# A nanobody against a Catellatospora PIN domain protein

The target was a PIN domain-containing protein from Catellatospora.

Target sequence: MNIHVVLDSSALAAYARLDSLAVGELITVVAENGGTVGVPAPVFADTYRVVDGDERKRLTRLLTDDLYTLILPMLADDLLDVAELSLRLPLPLAHAVTQTRRHGASLATFEPGTVRADLDDYDVLSLN

Starting nanobody, numbered sequentially along the chain: QVKLQESGGGLVQPGGSLRLSCASSVPLSDFLVYGWYRQAPGKQRELVAGISVNGRTTYADSVKGRFTISRDDAKNTVFLQMNSLTTEDTAVYYCNALALGGNSIEQYWGQGTQVTVSS

The two are predicted to dock like this:
């Protein structure tokens, strides 16, 4: 699977709420370049908890109706990396950083400062 | 320097129509998508409509069926046709453009145009 971009909670929430067009267009650009946007499973769960019912429908539709996104599972092979990062980061973000590294992807986020210690600048796509 | 300039705002009665324009200082194809956002007093800015370089449109649920976004690439201009206006549509409307930079999505904003819907 060719994951080019991983979303954090800030990005997925903005997509669900339609706060910005950035994430929707990013999904399109990634698809046009032959890639997939990854949504870490804990990021999806975290976002679902904090958005409202109509926004939840948009999240659900993204995952069932959009062929260019993929839920990224938390696997046993990831556990130590996720656990170590989760000592300092919220668990969803710890998994997102781990998945970004594993796939050689970029992390798309509205909060690039939160991962500055954990990812090189080239691996962070600021959504502003 | 990219500049976006909105026009076409004003005072209109409920049920009326307005057409907003957003003139871009560069070709529209330089950007992935143009959007119209609005901000009413005391509220957060919200997306109204968007139109991509490929012509694909997105609308907020509150405006579907009443508003139409369009683009004229020859004139470097994006439009928002607003019909069946209500007092809930009163806001400052902003034009926004998104580009993919090296390591960022870059945003450009206009200065806004006031739309007031009042009897």
């Amino acid at each position: 699977m060719n994951i080019h971009v991983v979303l954090d909670s800030s990005a997925l929430a903005a997509y669900a709420r339609l706060d910005s067009l950035a994430v929707g267009e990013l999904i399109t650009v990634v698809a046009e370049n032959g890639g997939t946007v990854g949504v870490p499973a804990p990021v999806f769960a975290d976002t679902y908890r904090v958005v409202d019912g109509d926004e939840r429908k948009r999240l659900t539709r993204l995952l069932t109706d959009d062929l260019y996104t993929l839920i990224l599972p938390m696997l046993a092979d990831d556990l130590l990396d996720v656990a170590e990062l989760s000592l300092r980061l919220p668990l969803p973000l710890a998994h997102a950083v781990t998945q970004t590294r594993r796939h050689g992807a970029s992390l798309a986020t509205f909060e690039p400062g939160t991962v500055r210690a954990d990812l090189d600048d080239y691996d962070v796509l600021s959504l502003n | 320097q990219v500049k976006l300039q909105e026009s076409g705002g004003g005072l209109v009665q409920p049920g009326g129509s307005l057409r907003l324009s957003c003139a871009s200082s560069v070709p529209l194809s330089d950007f992935l998508v143009y959007g119209w956002y609005r901000q009413a007093p005391g509220k957060q800015r919200e997306l109204v409509a968007g139109i991509s370089v490929n012509g694909r449109t997105t609308y907020a649920d509150s405006v579907k069926g009443r508003f139409t976004i369009s683009r004229d690439d020859a004139k470097n201009t994006v439009f928002l046709q607003m019909n069946s206006l209500t007092t809930e549509d009163t806001a400052v409307y902003y034009c926004n453009a998104l580009a993919l930079g090296g390591n960022s999505i870059e945003q450009y904003w206009g200065q806004g145009t006031q739309v007031t819907v009042s009897s």

Every structure and every effect on binding described here came from computation, and none was measured in an experiment.

## The CDR3 backbone and the CDR2 loop

The first trial put glutamate in place of the nanobody's Ser104, and the prediction was that affinity would stay about where it was. Like serine, glutamate rested against the target's Ser126, so the added charge found no new partner. A hydrogen bond from the backbone of the binder's Ile105 to the target's Asn128 disappeared at no evident cost. The starting design remained the incumbent, the best design so far.

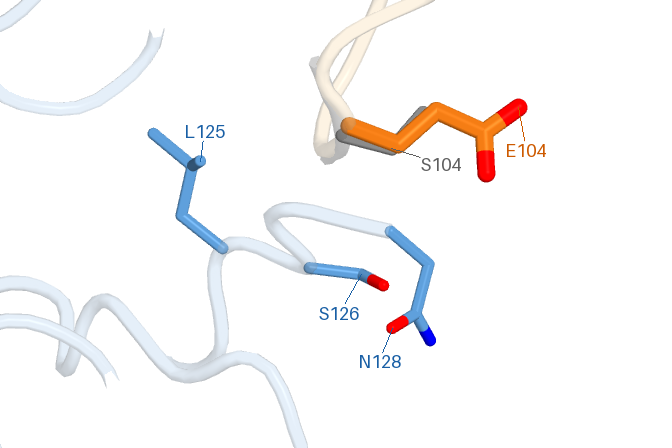
Glutamate in place of Ser104 near the target's Leu125, Ser126 and Asn128, with the old side chain gray, the new one orange and target residues blue. Each close-up shows one of several predicted models, with close polar atoms joined by dashes; some don't hold up in repeat predictions, and the text doesn't count them.

For the variant with threonine in place of Ser52, in CDR2, the modelled interface bound far worse. Serine had only grazed the target's Glu25, yet with threonine the nanobody had no reliable placement on the target. That faint contact does not explain so large a loss, though there may have been no room for an extra methyl group.

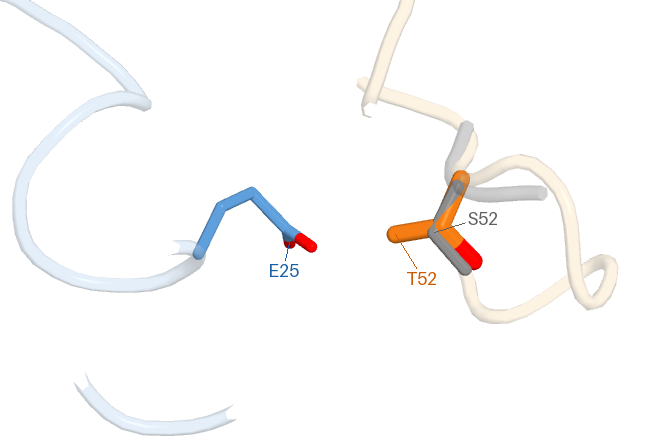
Threonine in place of Ser52, with the target's Glu25.

With glycine in place of Asn54 and aspartate in place of Arg56, the target was predicted to be engaged less well than by the incumbent. Asn54 had hydrogen-bonded to the target's Glu32, while Arg56 had formed a salt bridge with Glu25 and both touched and hydrogen-bonded to Thr28. Neither replacement kept a steady contact. Glycine has no side chain to offer, and aspartate is a poor match for an acidic helix face, but the blame could not be divided between them.

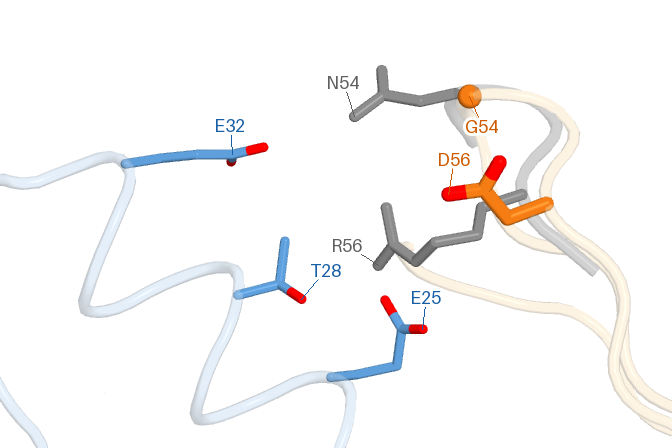
Glycine in place of Asn54 and aspartate in place of Arg56, with the target's Glu25, Thr28 and Glu32.

Leucine in place of Ser52 gave much weaker computed binding. Serine's light touch on the target's Glu25 again gave way to a complex that could not be modelled with confidence. Threonine and leucine differ in shape and polarity, but both are larger than serine, which suggests that this position needed to stay small.

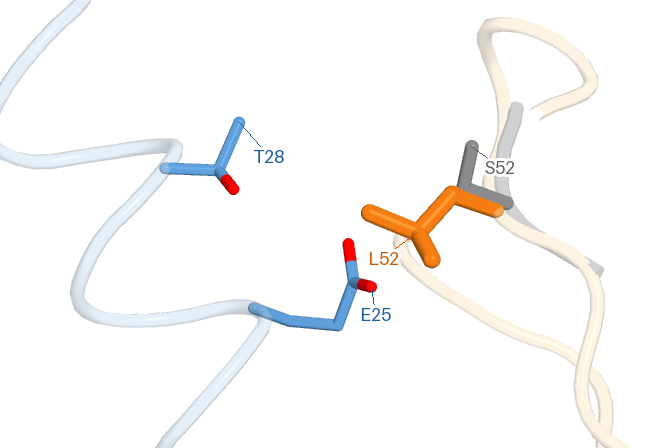
Leucine in place of Ser52, laid onto the earlier design's pose, with the target's Glu25 and Thr28.

## CDR3 along the target's C-terminal strand

According to the model, threonine in place of Ser104 decreased binding. It lay against the target's Ser126 just as serine had, and the binder's Asn103 even gained a hydrogen bond to the backbone of the target's Tyr122. The bond from Ile105 to the target's Asn128 went missing, but that had also happened harmlessly with glutamate. The contacts therefore left the decline unexplained.

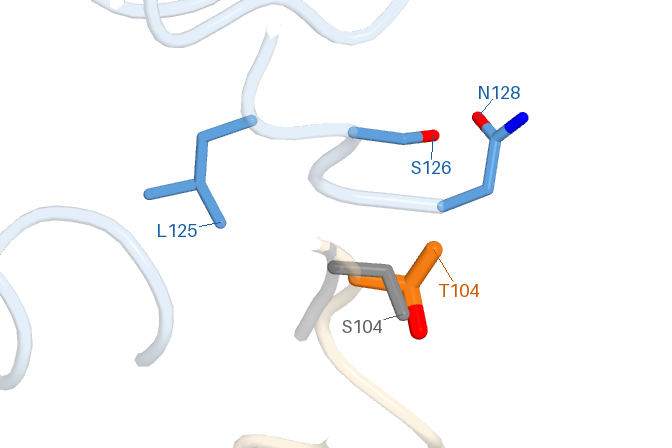
Threonine in place of Ser104, with the target's Leu125, Ser126 and Asn128.

Isoleucine in place of Asn103, together with tyrosine in place of Ser104, was expected to lower affinity. Asn103 had paired backbone to backbone with the target's Ser126. Isoleucine leaned on Tyr122 instead, and the new tyrosine held no steady contact. The binder's Ile105 also lost its hydrogen bonds to Ser126 and Asn128, and Leu98 left the target's Leu21. The binder's Leu100 gained contact with the target's Leu26 and Val29, but that apparently could not make up for detaching the loop's backbone from the strand.

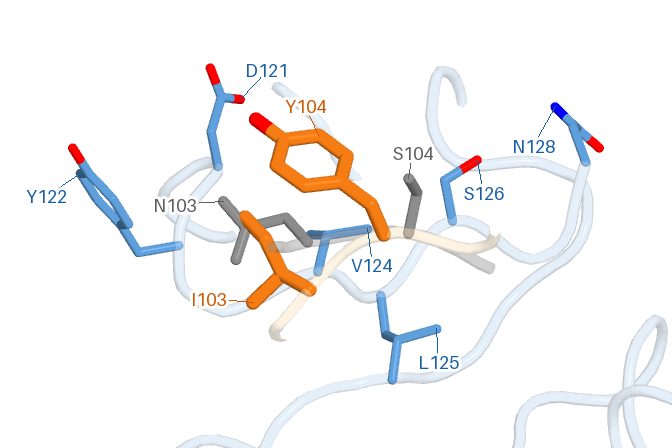
Isoleucine in place of Asn103 and tyrosine in place of Ser104, with target residues including Tyr122, Ser126 and Asn128.

A variant with leucine in place of both Ile105 and Gln107 was predicted to bind far worse. Ile105 had nestled against the target's Ala22 and Leu127 while its backbone bonded to Ser126 and Asn128, and Gln107 had just brushed Leu127 and Asn128. The variant had no dependable pose. Leucine branches farther from the backbone than isoleucine and may have fitted badly at position 105, although this trial did not separate the two mutations.

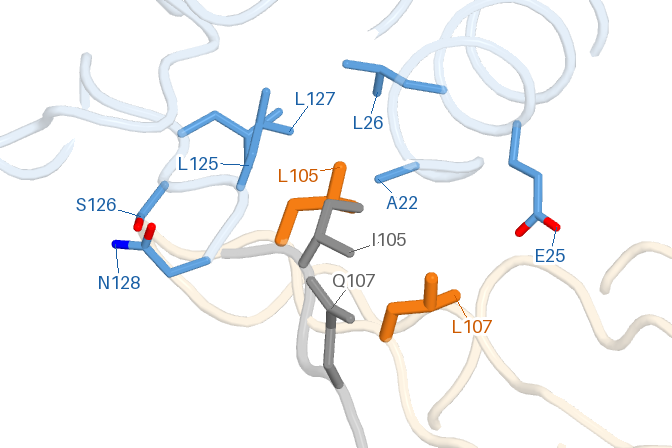
Leucine in place of Ile105 and Gln107, with target residues including Ala22, Ser126, Leu127 and Asn128.

## CDR3 between helix and strand

With glycine in place of Leu98, the modelled nanobody engaged the target far less well than the incumbent did. Leucine had covered the target's Leu21 and Ala22, and without it no convincing complex emerged. Removing the side chain probably left a hydrophobic gap, and may also have loosened the base of CDR3.

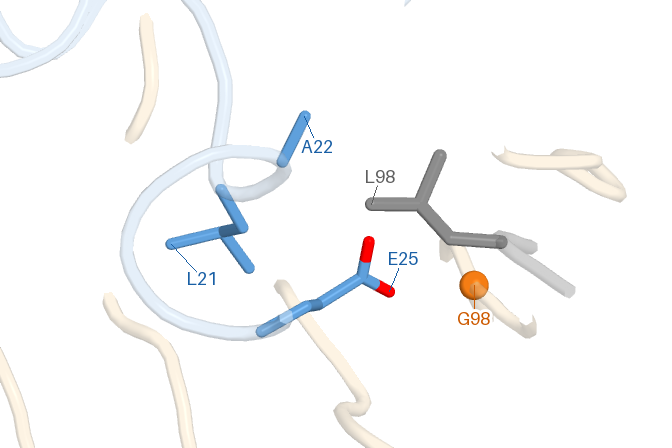
Glycine in place of Leu98, with the target's Leu21, Ala22 and Glu25.

The calculation for phenylalanine in place of Leu100 showed tighter binding. Leucine had hardly reached the target's Val29 and Leu125, whereas the ring settled against Glu25, Leu26 and Val29. Its broad, flat surface presumably covered more of the helix. That seemed to outweigh the contacts lost between the binder's Leu98, Ser104 and Ile105 and the target's Leu21, Ser126 and Asn128, respectively. This variant became the incumbent.

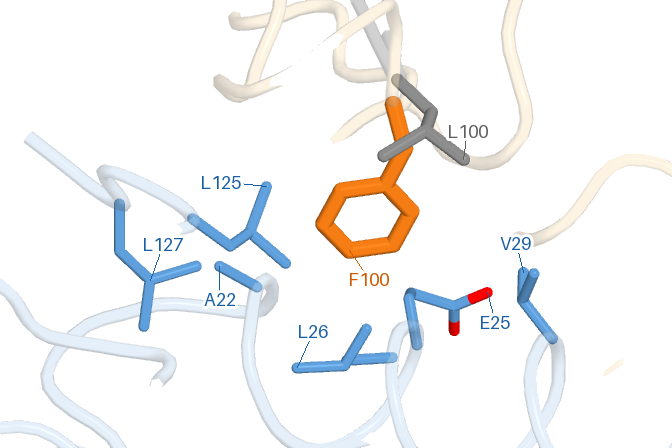
Phenylalanine in place of Leu100, with target residues including Glu25, Leu26 and Val29.

In the structural model, arginine in place of Gly102 combined with alanine in place of Ile105 increased binding. Glycine had merely skimmed the target's Leu125, but arginine was long enough to lie against Tyr122 and hydrogen-bond to it. Alanine kept isoleucine's backbone bond to Ser126 and its contact with Leu127, and the binder's Phe100 now reached the target's Ala22 as well. Either mutation could have driven the gain, and both were carried forward.

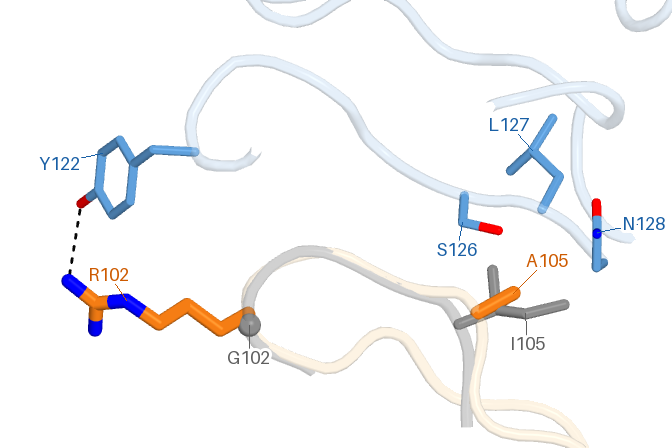
Arginine in place of Gly102 and alanine in place of Ile105, with the target's Tyr122, Ser126, Leu127 and Asn128.

## The helix face and the surface near Tyr122

With leucine in place of Val33, in CDR1, affinity was expected to fall sharply. Both side chains touched the target's Leu21 and Glu25. Elsewhere, the binder's Leu32 gained contact with Glu25, while Thr58 lost the target's Leu18. These modest changes hardly account for the result, though the longer side chain may have nudged the helix out of a close fit.

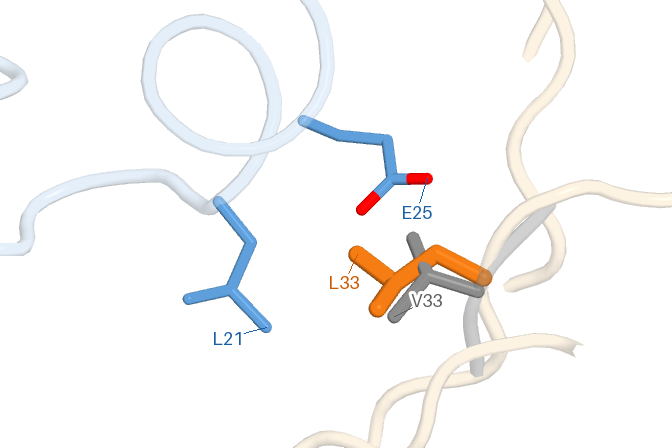
Leucine in place of Val33, with the target's Leu21 and Glu25.

For methionine in place of Phe100 plus phenylalanine in place of Arg102, the computed interface bound far worse. Phe100 had spanned the target's Ala22, Glu25, Leu26 and Val29, but the slimmer, more flexible methionine kept only Leu26. The new ring at position 102 could not supply arginine's hydrogen bond to the target's Tyr122 and found no lasting contact at all. Both losses plausibly contributed.

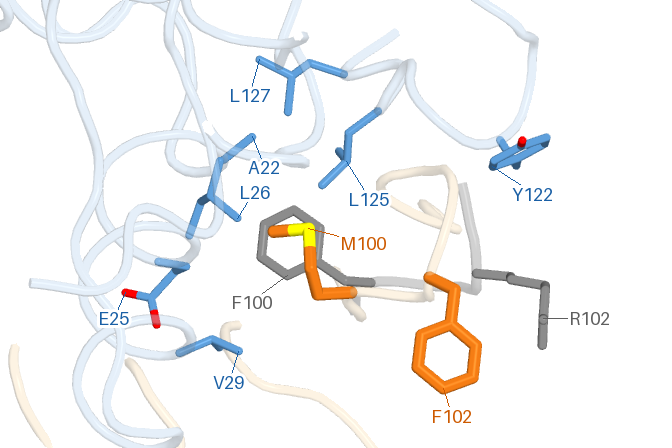
Methionine in place of Phe100 and phenylalanine in place of Arg102, with target residues including Ala22, Glu25, Leu26, Val29 and Tyr122.

With tryptophan in place of Thr58 and leucine in place of Asn103, predicted engagement fell far below the incumbent's. Thr58, in CDR2, had sat against the target's Leu18 and Leu21. Asn103 had by then come to rest on Tyr122, hydrogen-bonding to the backbone of Tyr122 and Val124 while pairing with Ser126. The variant could not be placed with any certainty. Tryptophan may have been too bulky, and leucine lacks asparagine's hydrogen-bonding amide, so either could have been responsible.

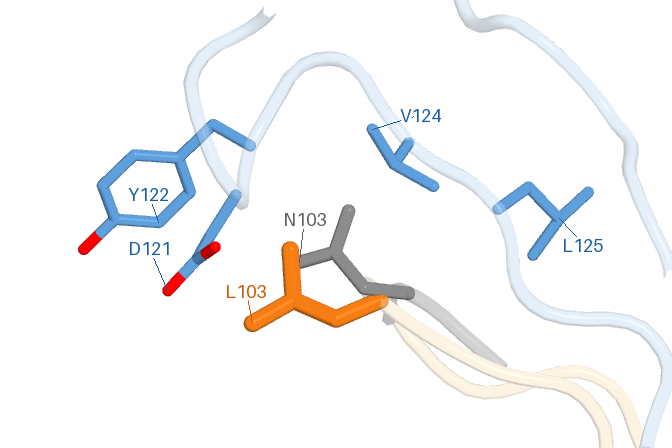
Leucine in place of Asn103, with the target's Asp121, Tyr122, Val124 and Leu125.

## Around the target's Leu127 and Glu25

Tyrosine in place of Gln107 gave tighter computed binding. Glutamine had made only glancing contact with the target's Leu127 and Asn128. Tyrosine packed against Leu127 and hydrogen-bonded to its backbone. A ring tipped with a hydroxyl seems well suited to a spot where a greasy side chain lies beside an available backbone group. The mutation joined the incumbent.

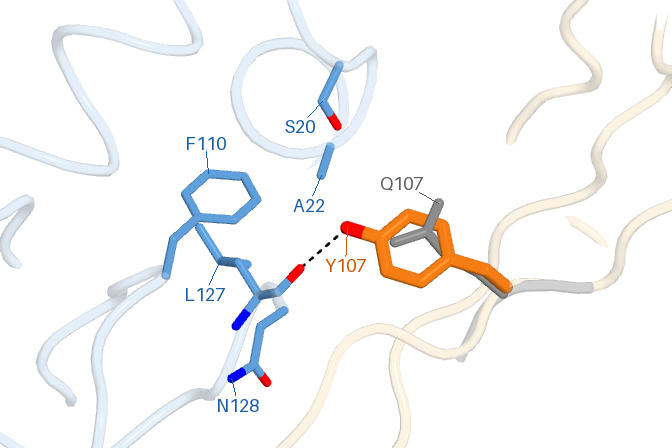
Tyrosine in place of Gln107, with target residues including Phe110, Leu127 and Asn128.

According to the model, histidine in place of Leu32, in CDR1, left binding essentially unaffected. It kept leucine's contact with the target's Val29 and added Glu25, which the binder's Leu98 stopped touching. The binder's Arg56 gained a hydrogen bond to the target's Thr28, and Asn103 gained one to the backbone of Asp121. The changes brought no clear net benefit, so leucine stayed.

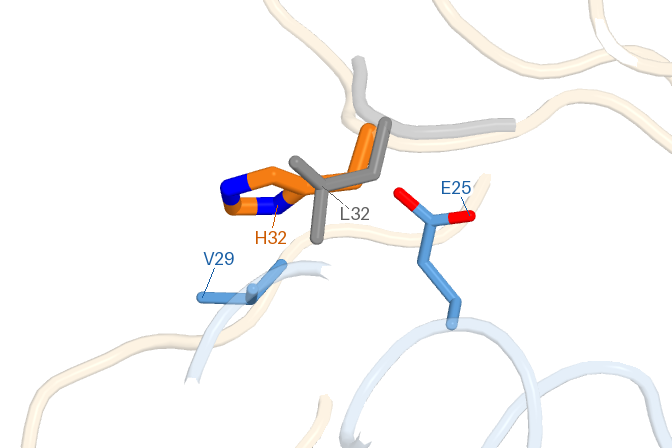
Histidine in place of Leu32, with the target's Glu25 and Val29.

Glutamine in place of Leu98 was expected to cut affinity severely. In the incumbent, leucine lay against the target's Ala22 and Glu25, and the variant yielded no trustworthy pose. Glutamine is about as large as leucine but polar. Taken with the glycine result, this suggested that the position needed hydrophobic bulk in particular.

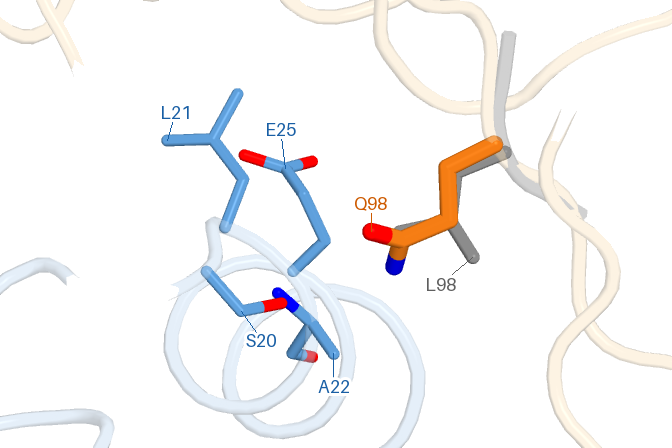
Glutamine in place of Leu98, with the target's Ser20, Leu21, Ala22 and Glu25.

The variant with leucine in place of Ala105 bound far worse in the prediction. Leucine preserved the backbone bond to the target's Ser126 and the contact with Leu127, but the binder's Leu98 lost the target's Glu25, and Asn103 lost its bond to the backbone of Tyr122. Isoleucine had been accommodated here earlier, so leucine's shape, or crowding in the altered loop, was a likelier cause than size alone.

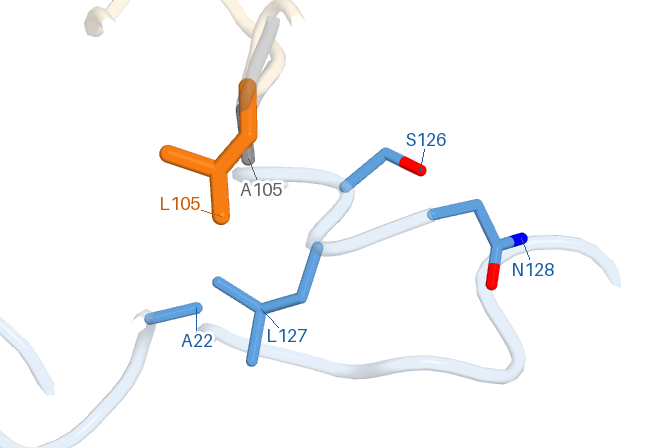
Leucine in place of Ala105, with the target's Ala22, Ser126, Leu127 and Asn128.

With phenylalanine in place of Leu32, the modelled target was engaged less well than by the incumbent. The ring touched the target's Val29, as leucine had, and gained nothing further. The binder's Leu98 lost contact with Glu25, as it had with histidine, but this time the residue at position 32 did not pick Glu25 up. That difference may explain why the two rings fared differently.

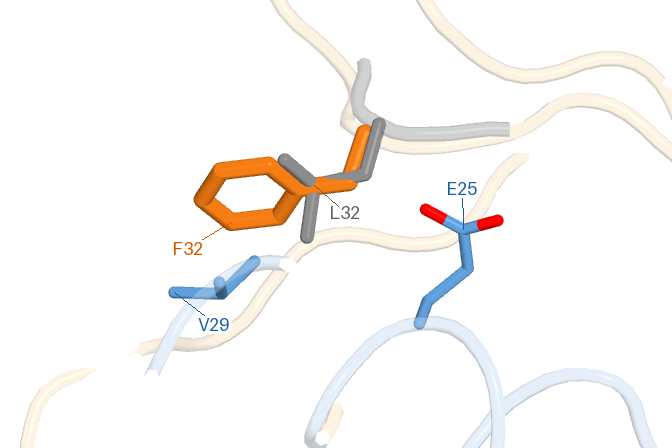
Phenylalanine in place of Leu32, with the target's Glu25 and Val29.

## The whole interface

The best design overall carried phenylalanine in place of Leu100, arginine in place of Gly102, alanine in place of Ile105 and tyrosine in place of Gln107, all in CDR3. It was predicted to bind far better than the starting nanobody, and its interface was modelled with confidence.

Final nanobody: QVKLQESGGGLVQPGGSLRLSCASSVPLSDFLVYGWYRQAPGKQRELVAGISVNGRTTYADSVKGRFTISRDDAKNTVFLQMNSLTTEDTAVYYCNALAFGRNSAEYYWGQGTQVTVSS

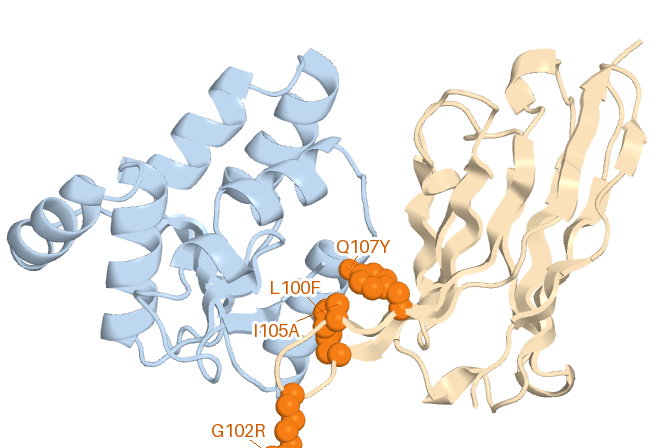
The final complex, with the target pale blue, the binder pale orange and the side chains that differ from the start shown as orange spheres.

On the target's helix from Leu21 to Val29, the predictions favored closely fitted hydrophobic side chains: an aromatic ring at binder position 100, leucine at 98, valine at 33, and leucine or histidine at 32. The binder's Leu47 and Thr58 covered the target's Leu18 and Leu21, while Tyr37 bonded to the backbone of Leu21 and Asn54 to Glu32. The binder's Asp61 remained near the like-charged target residue Asp54, a possible liability that was never tested.

Along the target's C-terminal strand, the predictions favored keeping the backbone of binder positions 103 and 105 paired with Ser126, with asparagine at 103 bonding to the target's backbone and tyrosine at 107 meeting Leu127. Arginine at 102 and alanine at 105 helped as a pair, although the arginine's contact with Tyr122 did not feature in the final model.

The predictions argued against enlarging the binder's Ser52 or Val33, giving up the hydrophobic side chain at 98, and placing phenylalanine at 32, threonine at 104 or leucine at 105. Stripping the hydrogen-bond donors from positions 54 and 56 together was also disfavored. The clearest predicted gains from single mutations came where a side chain that scarcely reached the target was replaced by an aromatic one that did.